# Fitting a three-helix minibinder to a DUF7344 domain

## The starting design and how it sits

The target is a DUF7344 domain-containing protein from Haloarculaceae, and the binder is an 86-residue minibinder. Every structure and every outcome described here is computed by a model, not measured, so whether any of these designs really binds is unknown.

Target sequence: MTQIHSDTDGTLVGAVELTDSDRHRLLTDERRRIALDVLSDRPGPVHLDELATEVATRESDTAMADPSAVERAAIALHHNHLPRLAASDIVEYDPETRQVH

Starting binder sequence: SKEAEELAKNIVGYLDLPMDEAEDFYERVYELKKRNPESLKLVKERLEKNIGSLSEEEIRERLKKNGYPEYVIEEFMEVVKKIKSL

Predicted starting complex, target first:
């Protein structure tokens, strides 16, 4: 029978999926991963505008992202990614100074 | 439209889900406002049906309980206020 290299051994898959799903979502967001890579490459705090520029540039696979892409990246970082990374103590973010460590 | 329905659902989701489970909506609001601002009126209608009975204080308390930092709460209130004013 064919090619059921155990596609659905239901007992094992169910338990692993719940735990791995939560961790997978946090770590597989490509923009969030790119942001962390940029931060890890820098020795000091990074301003949101600089971070957004680098994220947008890497997402576009060009030498320079257009201003609209940078603005969209900044919106997503400020409202979504940085608050969540900060709540998990992965980064520090000061929304008044817009500095990320 | 389907896009407006999803956006309204994501906005309401901030009130119903912990921060790390809710889907973001800010970039999509920005994009929708630029591309199809009439769809924001549909978002307004859905928000009124889902959260129109909640006071501002109740909304802030739910966001705080769900783990949002204060600046995110304030920016949430500003976005909702702008949509309601359409």
């Amino acid at each position: 029978m064919t090619q059921i290299h155990s596609d659905t051994d239901g007992t094992l898959v169910g338990a692993v999926e719940l735990t791995d799903s939560d961790r997978h979502r946090l770590l597989t967001d490509e923009r969030r991963r790119i942001a962390l890579d940029v931060l890890s490459d820098r020795p000091g705090p990074v301003h949101l505008d600089e971070l957004a520029t680098e994220v947008a540039t890497r997402e576009s696979d060009t030498a320079m992202a257009d201003p609209s892409a940078v603005e969209r990246a900044a919106i997503a970082l400020h409202h979504n990614h940085l608050p969540r990374l900060a709540a998990s103590d992965i980064v520090e973010y000061d929304p008044e100074t817009r500095q990320v460590h | 439209s389907k896009e407006a329905e999803e956006l309204a659902k994501n906005i309401v989701g901030y009130l119903d889900l912990p921060m790390d489970e809710a889907e973001d909506f800010y970039e999509r609001v920005y994009e929708l406002k630029k591309r199809n601002p009439e769809s924001l009126k549909l978002v307004k209608e859905r928000l009124e049906k889902n959260i129109g009975s909640l006071s501002e204080e109740e909304i802030r308390e739910r966001l705080k309980k769900n783990g949002y930092p204060e600046y995110v709460i304030e920016e949430f209130m500003e976005v909702v206020k702008k949509i309601k004013s359409l």

In the predicted complex, the binder uses two helices and the loops beside them. The target answers mostly with helices, plus Tyr93 on a strand and Pro95 in a loop. The target surface is rich in arginine and histidine, with a few prolines between them.

Helix 2 of the binder supplies much of the contact. Its Tyr26 lies against target His79, and Glu27 forms a salt bridge with target Arg31 while resting on Arg72. One turn further on, Tyr30 hydrogen-bonds to target Glu71 and covers Arg72 and Ile75, and Glu31 pairs with Arg72.

Just before helix 2, a binder loop runs along the target. Met19 covers target Pro83 and Arg84, the backbones of Met19 and Ala22 both hydrogen-bond to Arg84, and Asp24 sits against Asn80. From helix 5, Tyr71 reaches target His78, Tyr93 and Pro95, Val72 touches Pro83, and Glu75 hydrogen-bonds to His78 and His79.

## The aromatic contacts of helices 2 and 5

The first variant carries the mutation Y26F in helix 2. It outperforms the starting design in silico and becomes the best design so far. Tyr26 rests on target His79, and Phe26 does the same, so the aromatic contact survives while the hydroxyl goes. That hydroxyl has no hydrogen bond to the target in the starting pose, so a plausible reading is that burying a polar group there brings no return.

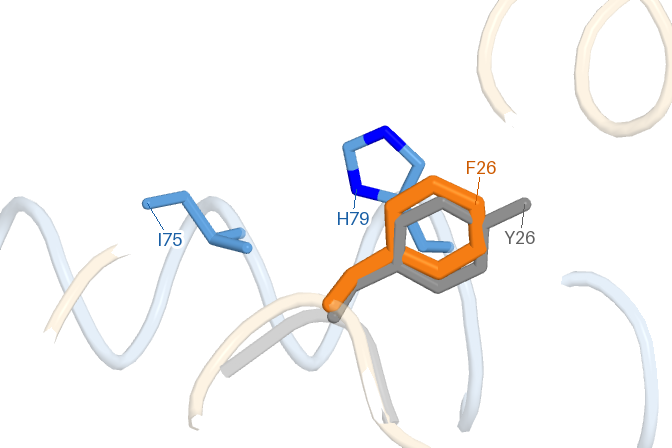
Close-up of Y26F near target Ile75 and His79, with the old side chain in gray, the new one in orange and the target's residues in blue. Throughout, dashed lines are the polar contacts of just the one model drawn; the text goes by what most predictions agree on, which may be fewer bonds.

The next variant makes the mutation Y71D in helix 5, and it scores far below the best design so far, which stays unchanged. Tyr71 is a broad contact: its side chain hydrogen-bonds to the backbone of target His78 and covers His78, Tyr93 and Pro95. With Asp71 the model finds no pose it trusts, so no new contacts can be read. The likely problem is that a small, charged side chain cannot replace an aromatic ring against Tyr93 and Pro95.

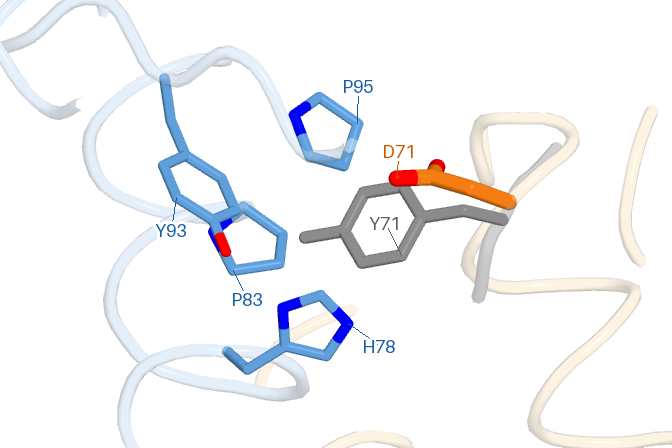
Close-up of Y71D, laid onto the earlier design's pose, with target His78, Pro83, Tyr93 and Pro95.

## Around target Pro83 and the arginines

P69L changes the loop just ahead of helix 5. The predicted effect is negative, and the mutation is not kept. Pro69 sits against target Pro83, and so does Leu69, so the direct contact is not what disappears. Instead, binder Met19 loses its own hold on Pro83. Perhaps the bulkier, more flexible leucine disturbs how the two loops share that proline.

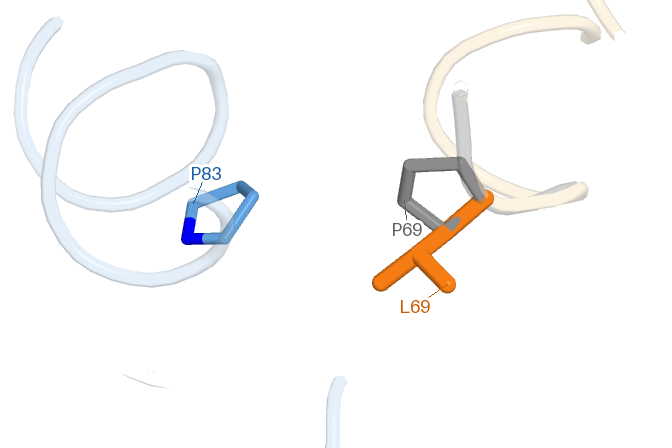
Close-up of P69L beside target Pro83, with the old binder laid onto the new pose.

Back in helix 2, the mutation E27R reverses a charge, and the variant underperforms the best design so far, which carries on unaltered. Glu27 forms a salt bridge with target Arg31 and rests on Arg72 and Ala76; Arg27 keeps only a faint touch on Ile75. The pose shifts, and binder Glu23 takes over the salt bridge to Arg31, along with contacts to Ala76 and Asn80. Meanwhile Ala22 loses its backbone hydrogen bond to Arg84, and Asp24 leaves Asn80. Repulsion between like charges probably drives Arg27 away from the target's arginines.

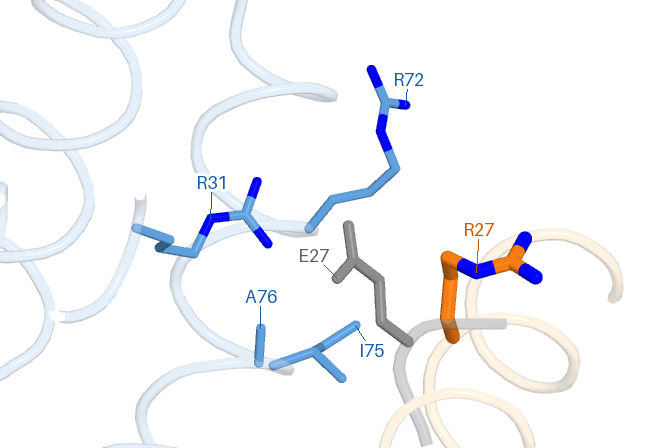
Close-up of E27R, with target Arg31, Arg72, Ile75 and Ala76.

The mutation E23I falls in the loop before helix 2. This variant scores far below the best design so far and is dropped. Glu23 makes only a slight contact with target Arg84, and the model has no reliable pose for Ile23. So small a contact does not explain so large a predicted loss, though swapping an acid for a greasy side chain near arginines is unlikely to help.

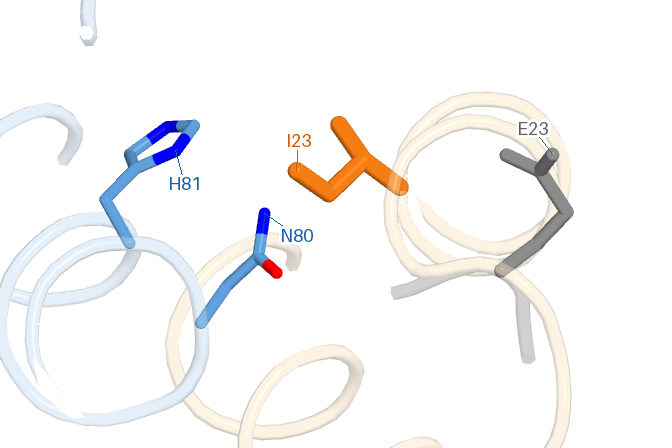
Close-up of E23I, laid onto the earlier design's pose, with target Asn80 and His81.

## The Arg84 loop and the histidine patch

M19A trims a side chain in the same loop. The variant outperforms the best design so far and replaces it, so Ala19 is carried forward alongside Phe26. Met19 covers target Pro83 and hydrogen-bonds to Arg84 through its backbone. Ala19 gives up the Pro83 contact but keeps the backbone bond, which does not depend on the side chain. The contacts show what is spared, but not why the smaller residue should score higher.

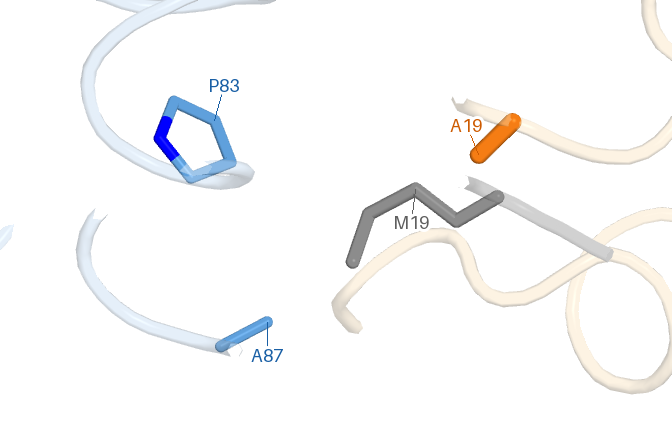
Close-up of M19A, with target Pro83 and Ala87.

The mutation F26Y puts tyrosine back in helix 2, now with Ala19 in the background. The predicted effect is strongly negative, and Phe26 stays. Phe26 lies flat on no polar partner, only against target His79, while the Tyr26 version has no pose the model trusts. This agrees in direction with Y26F: in both backgrounds, the plain aromatic ring is preferred to the one with a hydroxyl.

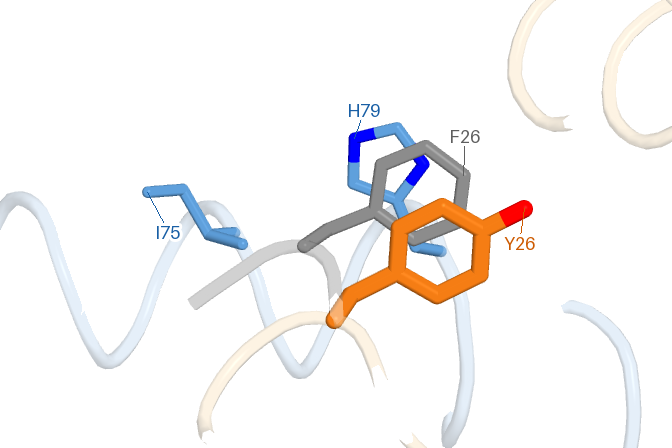
Close-up of F26Y, with target Ile75 and His79.

Y71K returns to helix 5 with a long, positively charged side chain, and it too scores far below the best design so far, which remains in place. The tyrosine's contacts with target His78, Tyr93 and Pro95 are again at stake, and again no dependable pose emerges. Asp71 and Lys71 carry opposite charges and fare equally badly in kind, so the sign of the charge is probably not the issue. What both lack is the aromatic ring.

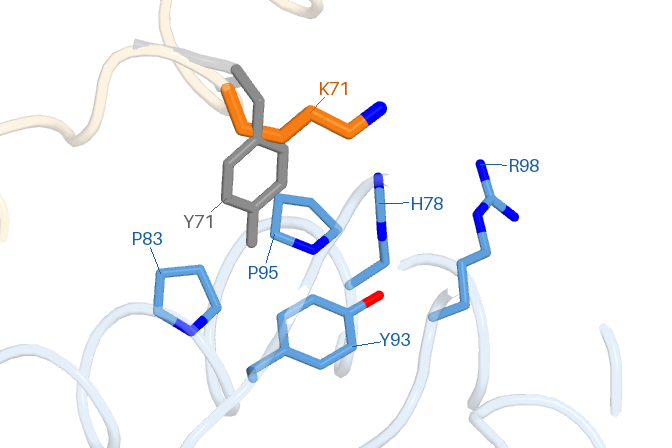
Close-up of Y71K, laid onto the earlier design's pose, with target His78, Pro83, Tyr93, Pro95 and Arg98.

## The far side of helix 2 and the His79 contact

L32E sits in helix 2 at a position with no steady contact to the target. Even so, the variant falls far short of the best design so far and is set aside. Glu32 has no steady target contact either, so the interface offers no explanation. One possibility is that Leu32 helps hold the binder's own helices together, where a charge would be unwelcome.

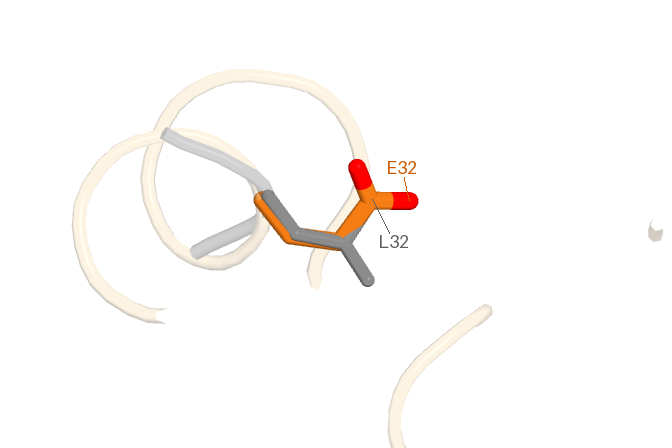
Close-up of L32E, with the old binder laid onto the new pose and no target residue close enough to be drawn.

The mutation E75Y brings an aromatic residue to helix 5, and the variant scores far below the best design so far, which is retained. Glu75 hydrogen-bonds to target His78 and His79 and rests on His79. For Tyr75 the model gives no trustworthy pose. The loss probably reflects the missing acid, which suits a pair of histidines, and perhaps the added bulk as well.

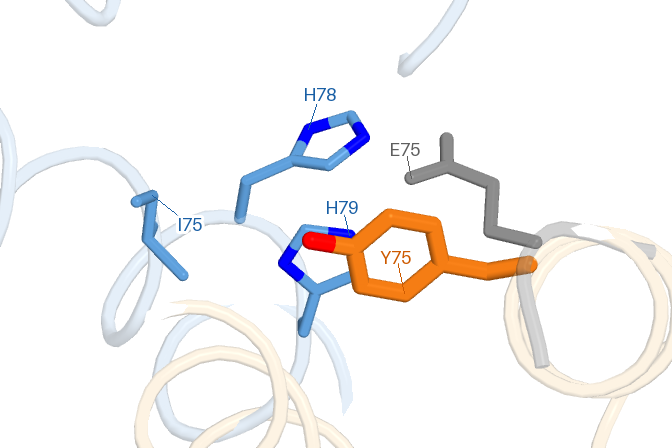
Close-up of E75Y, laid onto the earlier design's pose, with target Ile75, His78 and His79.

## The acidic residues facing Asn80 and Arg31

D24H replaces an acid at the start of helix 2. It underperforms in silico, and Asp24 is kept. Asp24 sits against target Asn80, whereas His24 holds no steady contact. Two neighbors loosen as well: Glu27 comes off target Arg72, and Glu75 comes off His79. Losing a negative charge on a surface this rich in arginine and histidine is a reasonable suspect.

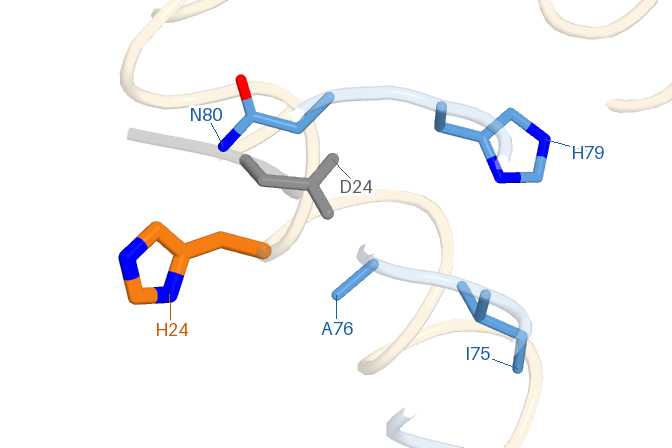
Close-up of D24H, with target Ile75, Ala76, His79 and Asn80.

With E27Q, the side chain keeps nearly its size but loses its charge, and the variant scores below the best design so far, leaving Glu27 in place. The salt bridge to target Arg31 goes. Gln27 does find a hydrogen bond to the backbone of Arg72 and touches Arg72 and Ile75, but Asp24 loses Asn80 and Glu75 loses its packing against His79. Together with E27R, this suggests that the negative charge matters at position 27, not merely a polar side chain of the right length.

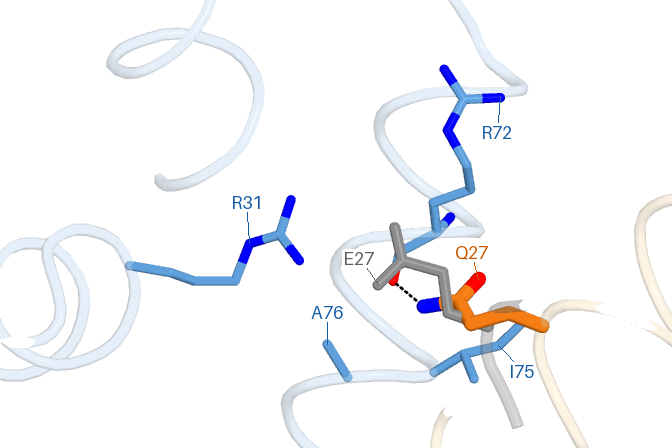
Close-up of E27Q, with target Arg31, Arg72, Ile75 and Ala76.

## Helix 5 at His79, and the loop at Pro83

E75D keeps the acid and shortens its reach. The variant outperforms the best design so far and takes its place, so Asp75 joins Phe26 and Ala19. Glu75 bonds to both target His78 and His79, while Asp75 keeps only the bond to His79 and its packing there. Fewer hydrogen bonds accompany a better prediction, so counting them does not explain the gain. It fits the E75Y result, though, in that an acid beside His79 is favored.

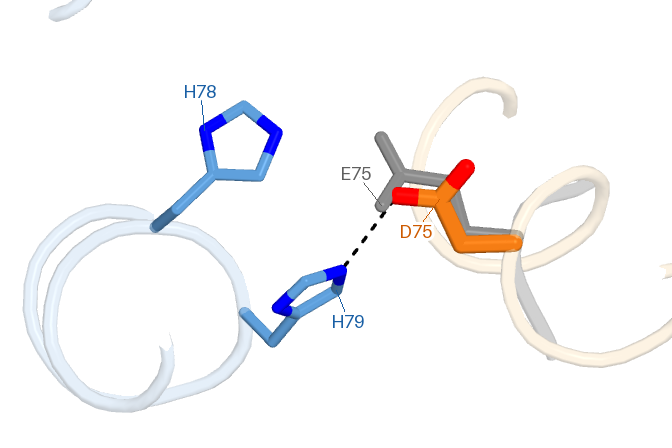
Close-up of E75D, with target His78 and His79.

The mutation A19M restores methionine in the loop, this time with Asp75 present. It scores above the best design so far and is carried forward. Ala19 offers only its backbone hydrogen bond to target Arg84; Met19 keeps that bond and covers Pro83 and Arg84. Nearby, binder Glu23 gains a salt bridge with target Arg25 and a contact with His24, which Arg28 also touches. Extra nonpolar cover on Pro83 may help, but M19A was favorable earlier, when position 75 was still glutamate. The preference at position 19 therefore seems to depend on its surroundings, and the contacts do not say how.

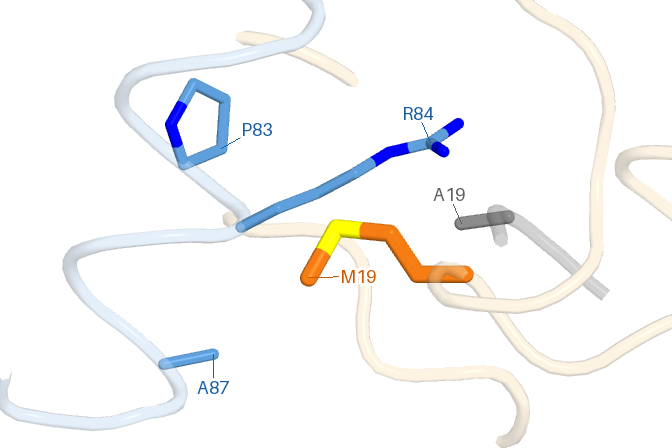
Close-up of A19M, with target Pro83, Arg84 and Ala87.

## Val72 and the edge of helix 2

V72Y enlarges a small residue in helix 5, and the variant scores far below the best design so far, which is unchanged. Val72 only grazes target His79 and Pro83, while Tyr72 rests fully on His79. That local gain comes with losses elsewhere: Glu23 loses its salt bridge to Arg25, Asp24 leaves Asn80, and Arg28 leaves His24. The larger ring probably takes up room that the close fit cannot spare.

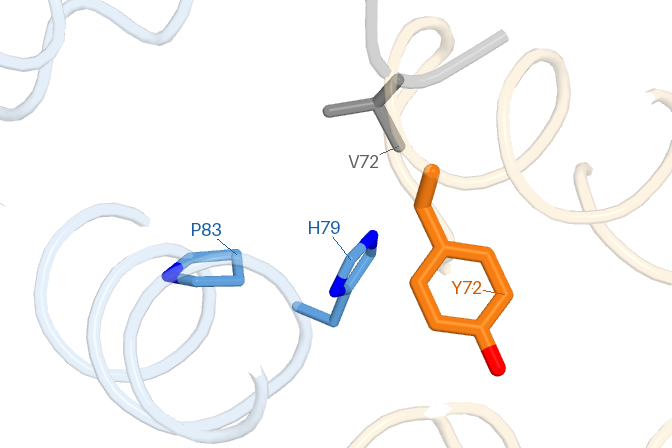
Close-up of V72Y, with target His79 and Pro83.

V72S goes the other way at the same position, toward something small and polar. Its predicted effect is also negative, though less severely, and Val72 stays. Ser72 gains a hydrogen bond to target His79 and rests against it, yet the pose shifts. Met19 moves from Pro83 and Arg84 to Asn80, and Ala22 loses its backbone bond to Arg84. The new hydrogen bond apparently does not make up for the disturbed loop.

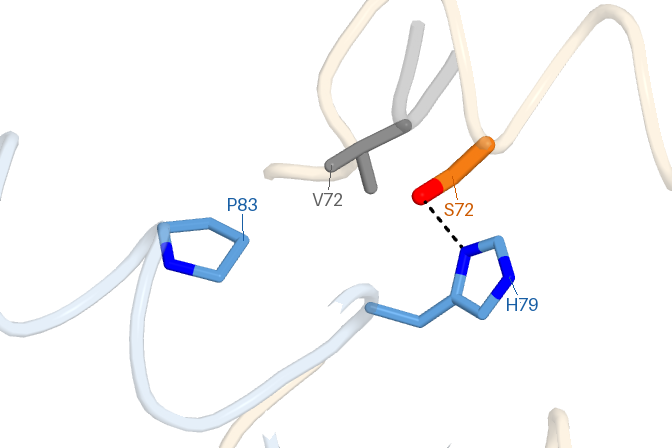
Close-up of V72S, with target His79 and Pro83.

K34L swaps a charged residue for a greasy one toward the end of helix 2. The variant scores level with the best design so far, so Lys34 is kept. Both Lys34 and Leu34 barely reach target Ser68, and the only other change is that Glu23 loses its contact with His24. A side chain with so little to touch probably has little influence on the prediction.

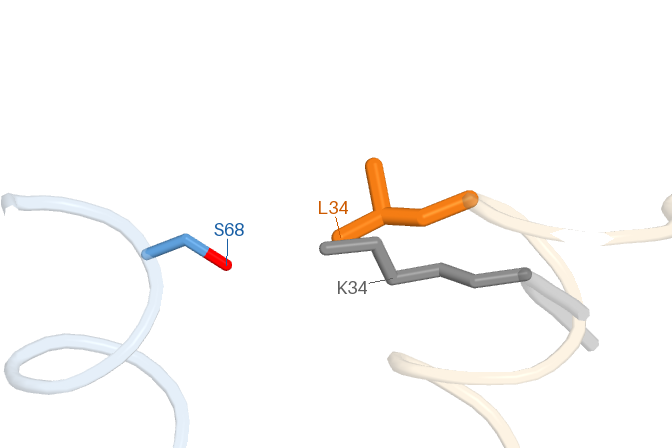
Close-up of K34L, with target Ser68.

## The design that comes out on top

The overall best is the A19M variant. Because Met19 is back, it differs from the starting design at only two positions, Phe26 and Asp75, and it is predicted to be far better than that start.

Final binder sequence: SKEAEELAKNIVGYLDLPMDEAEDFFERVYELKKRNPESLKLVKERLEKNIGSLSEEEIRERLKKNGYPEYVIEDFMEVVKKIKSL

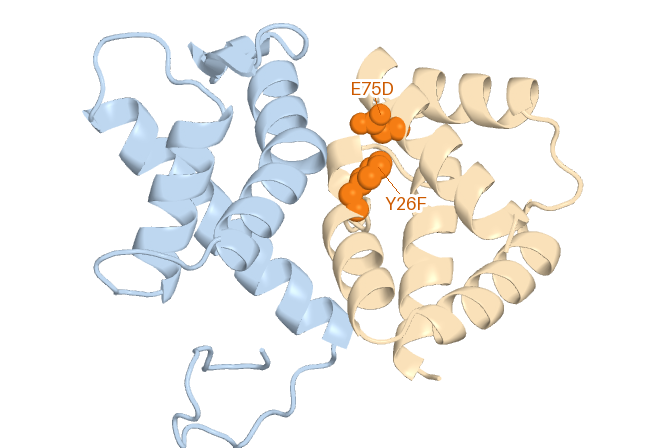
The whole final complex, with the target in pale blue, the binder in pale orange and the side chains that differ from the start as orange spheres.

## What this target wants from a binder

The predictions favor a binder that matches acids to the target's arginines and histidines and aromatic rings to its flatter patches. Position 27 calls for a negative charge facing Arg31 and Arg72, since neither arginine nor glutamine serves as well. Asp24 is better kept than changed to histidine, and Glu23 better kept than changed to isoleucine, though the contacts explain the latter poorly. Position 75 favors a short acid at His79: aspartate over glutamate, and either over tyrosine.

Position 26 favors phenylalanine over tyrosine against His79. Position 71 needs its tyrosine, which spans His78, Tyr93 and Pro95; aspartate and lysine both fail badly in the model. Around Pro83, proline at 69 and valine at 72 are preferred to the replacements tried, and a new contact with His79 does not rescue a change at 72. Position 19 is less settled, because alanine is favored beside Glu75 and methionine beside Asp75.

The things to avoid are positive charge facing the arginines, bulk at position 72, and the loss of Tyr71's ring. Leu32 deserves caution too, since a residue without target contacts can still matter greatly to the prediction. Tyr30 and Glu31 also make sizeable contacts in the final model, but no variant tests them, so their importance remains an expectation.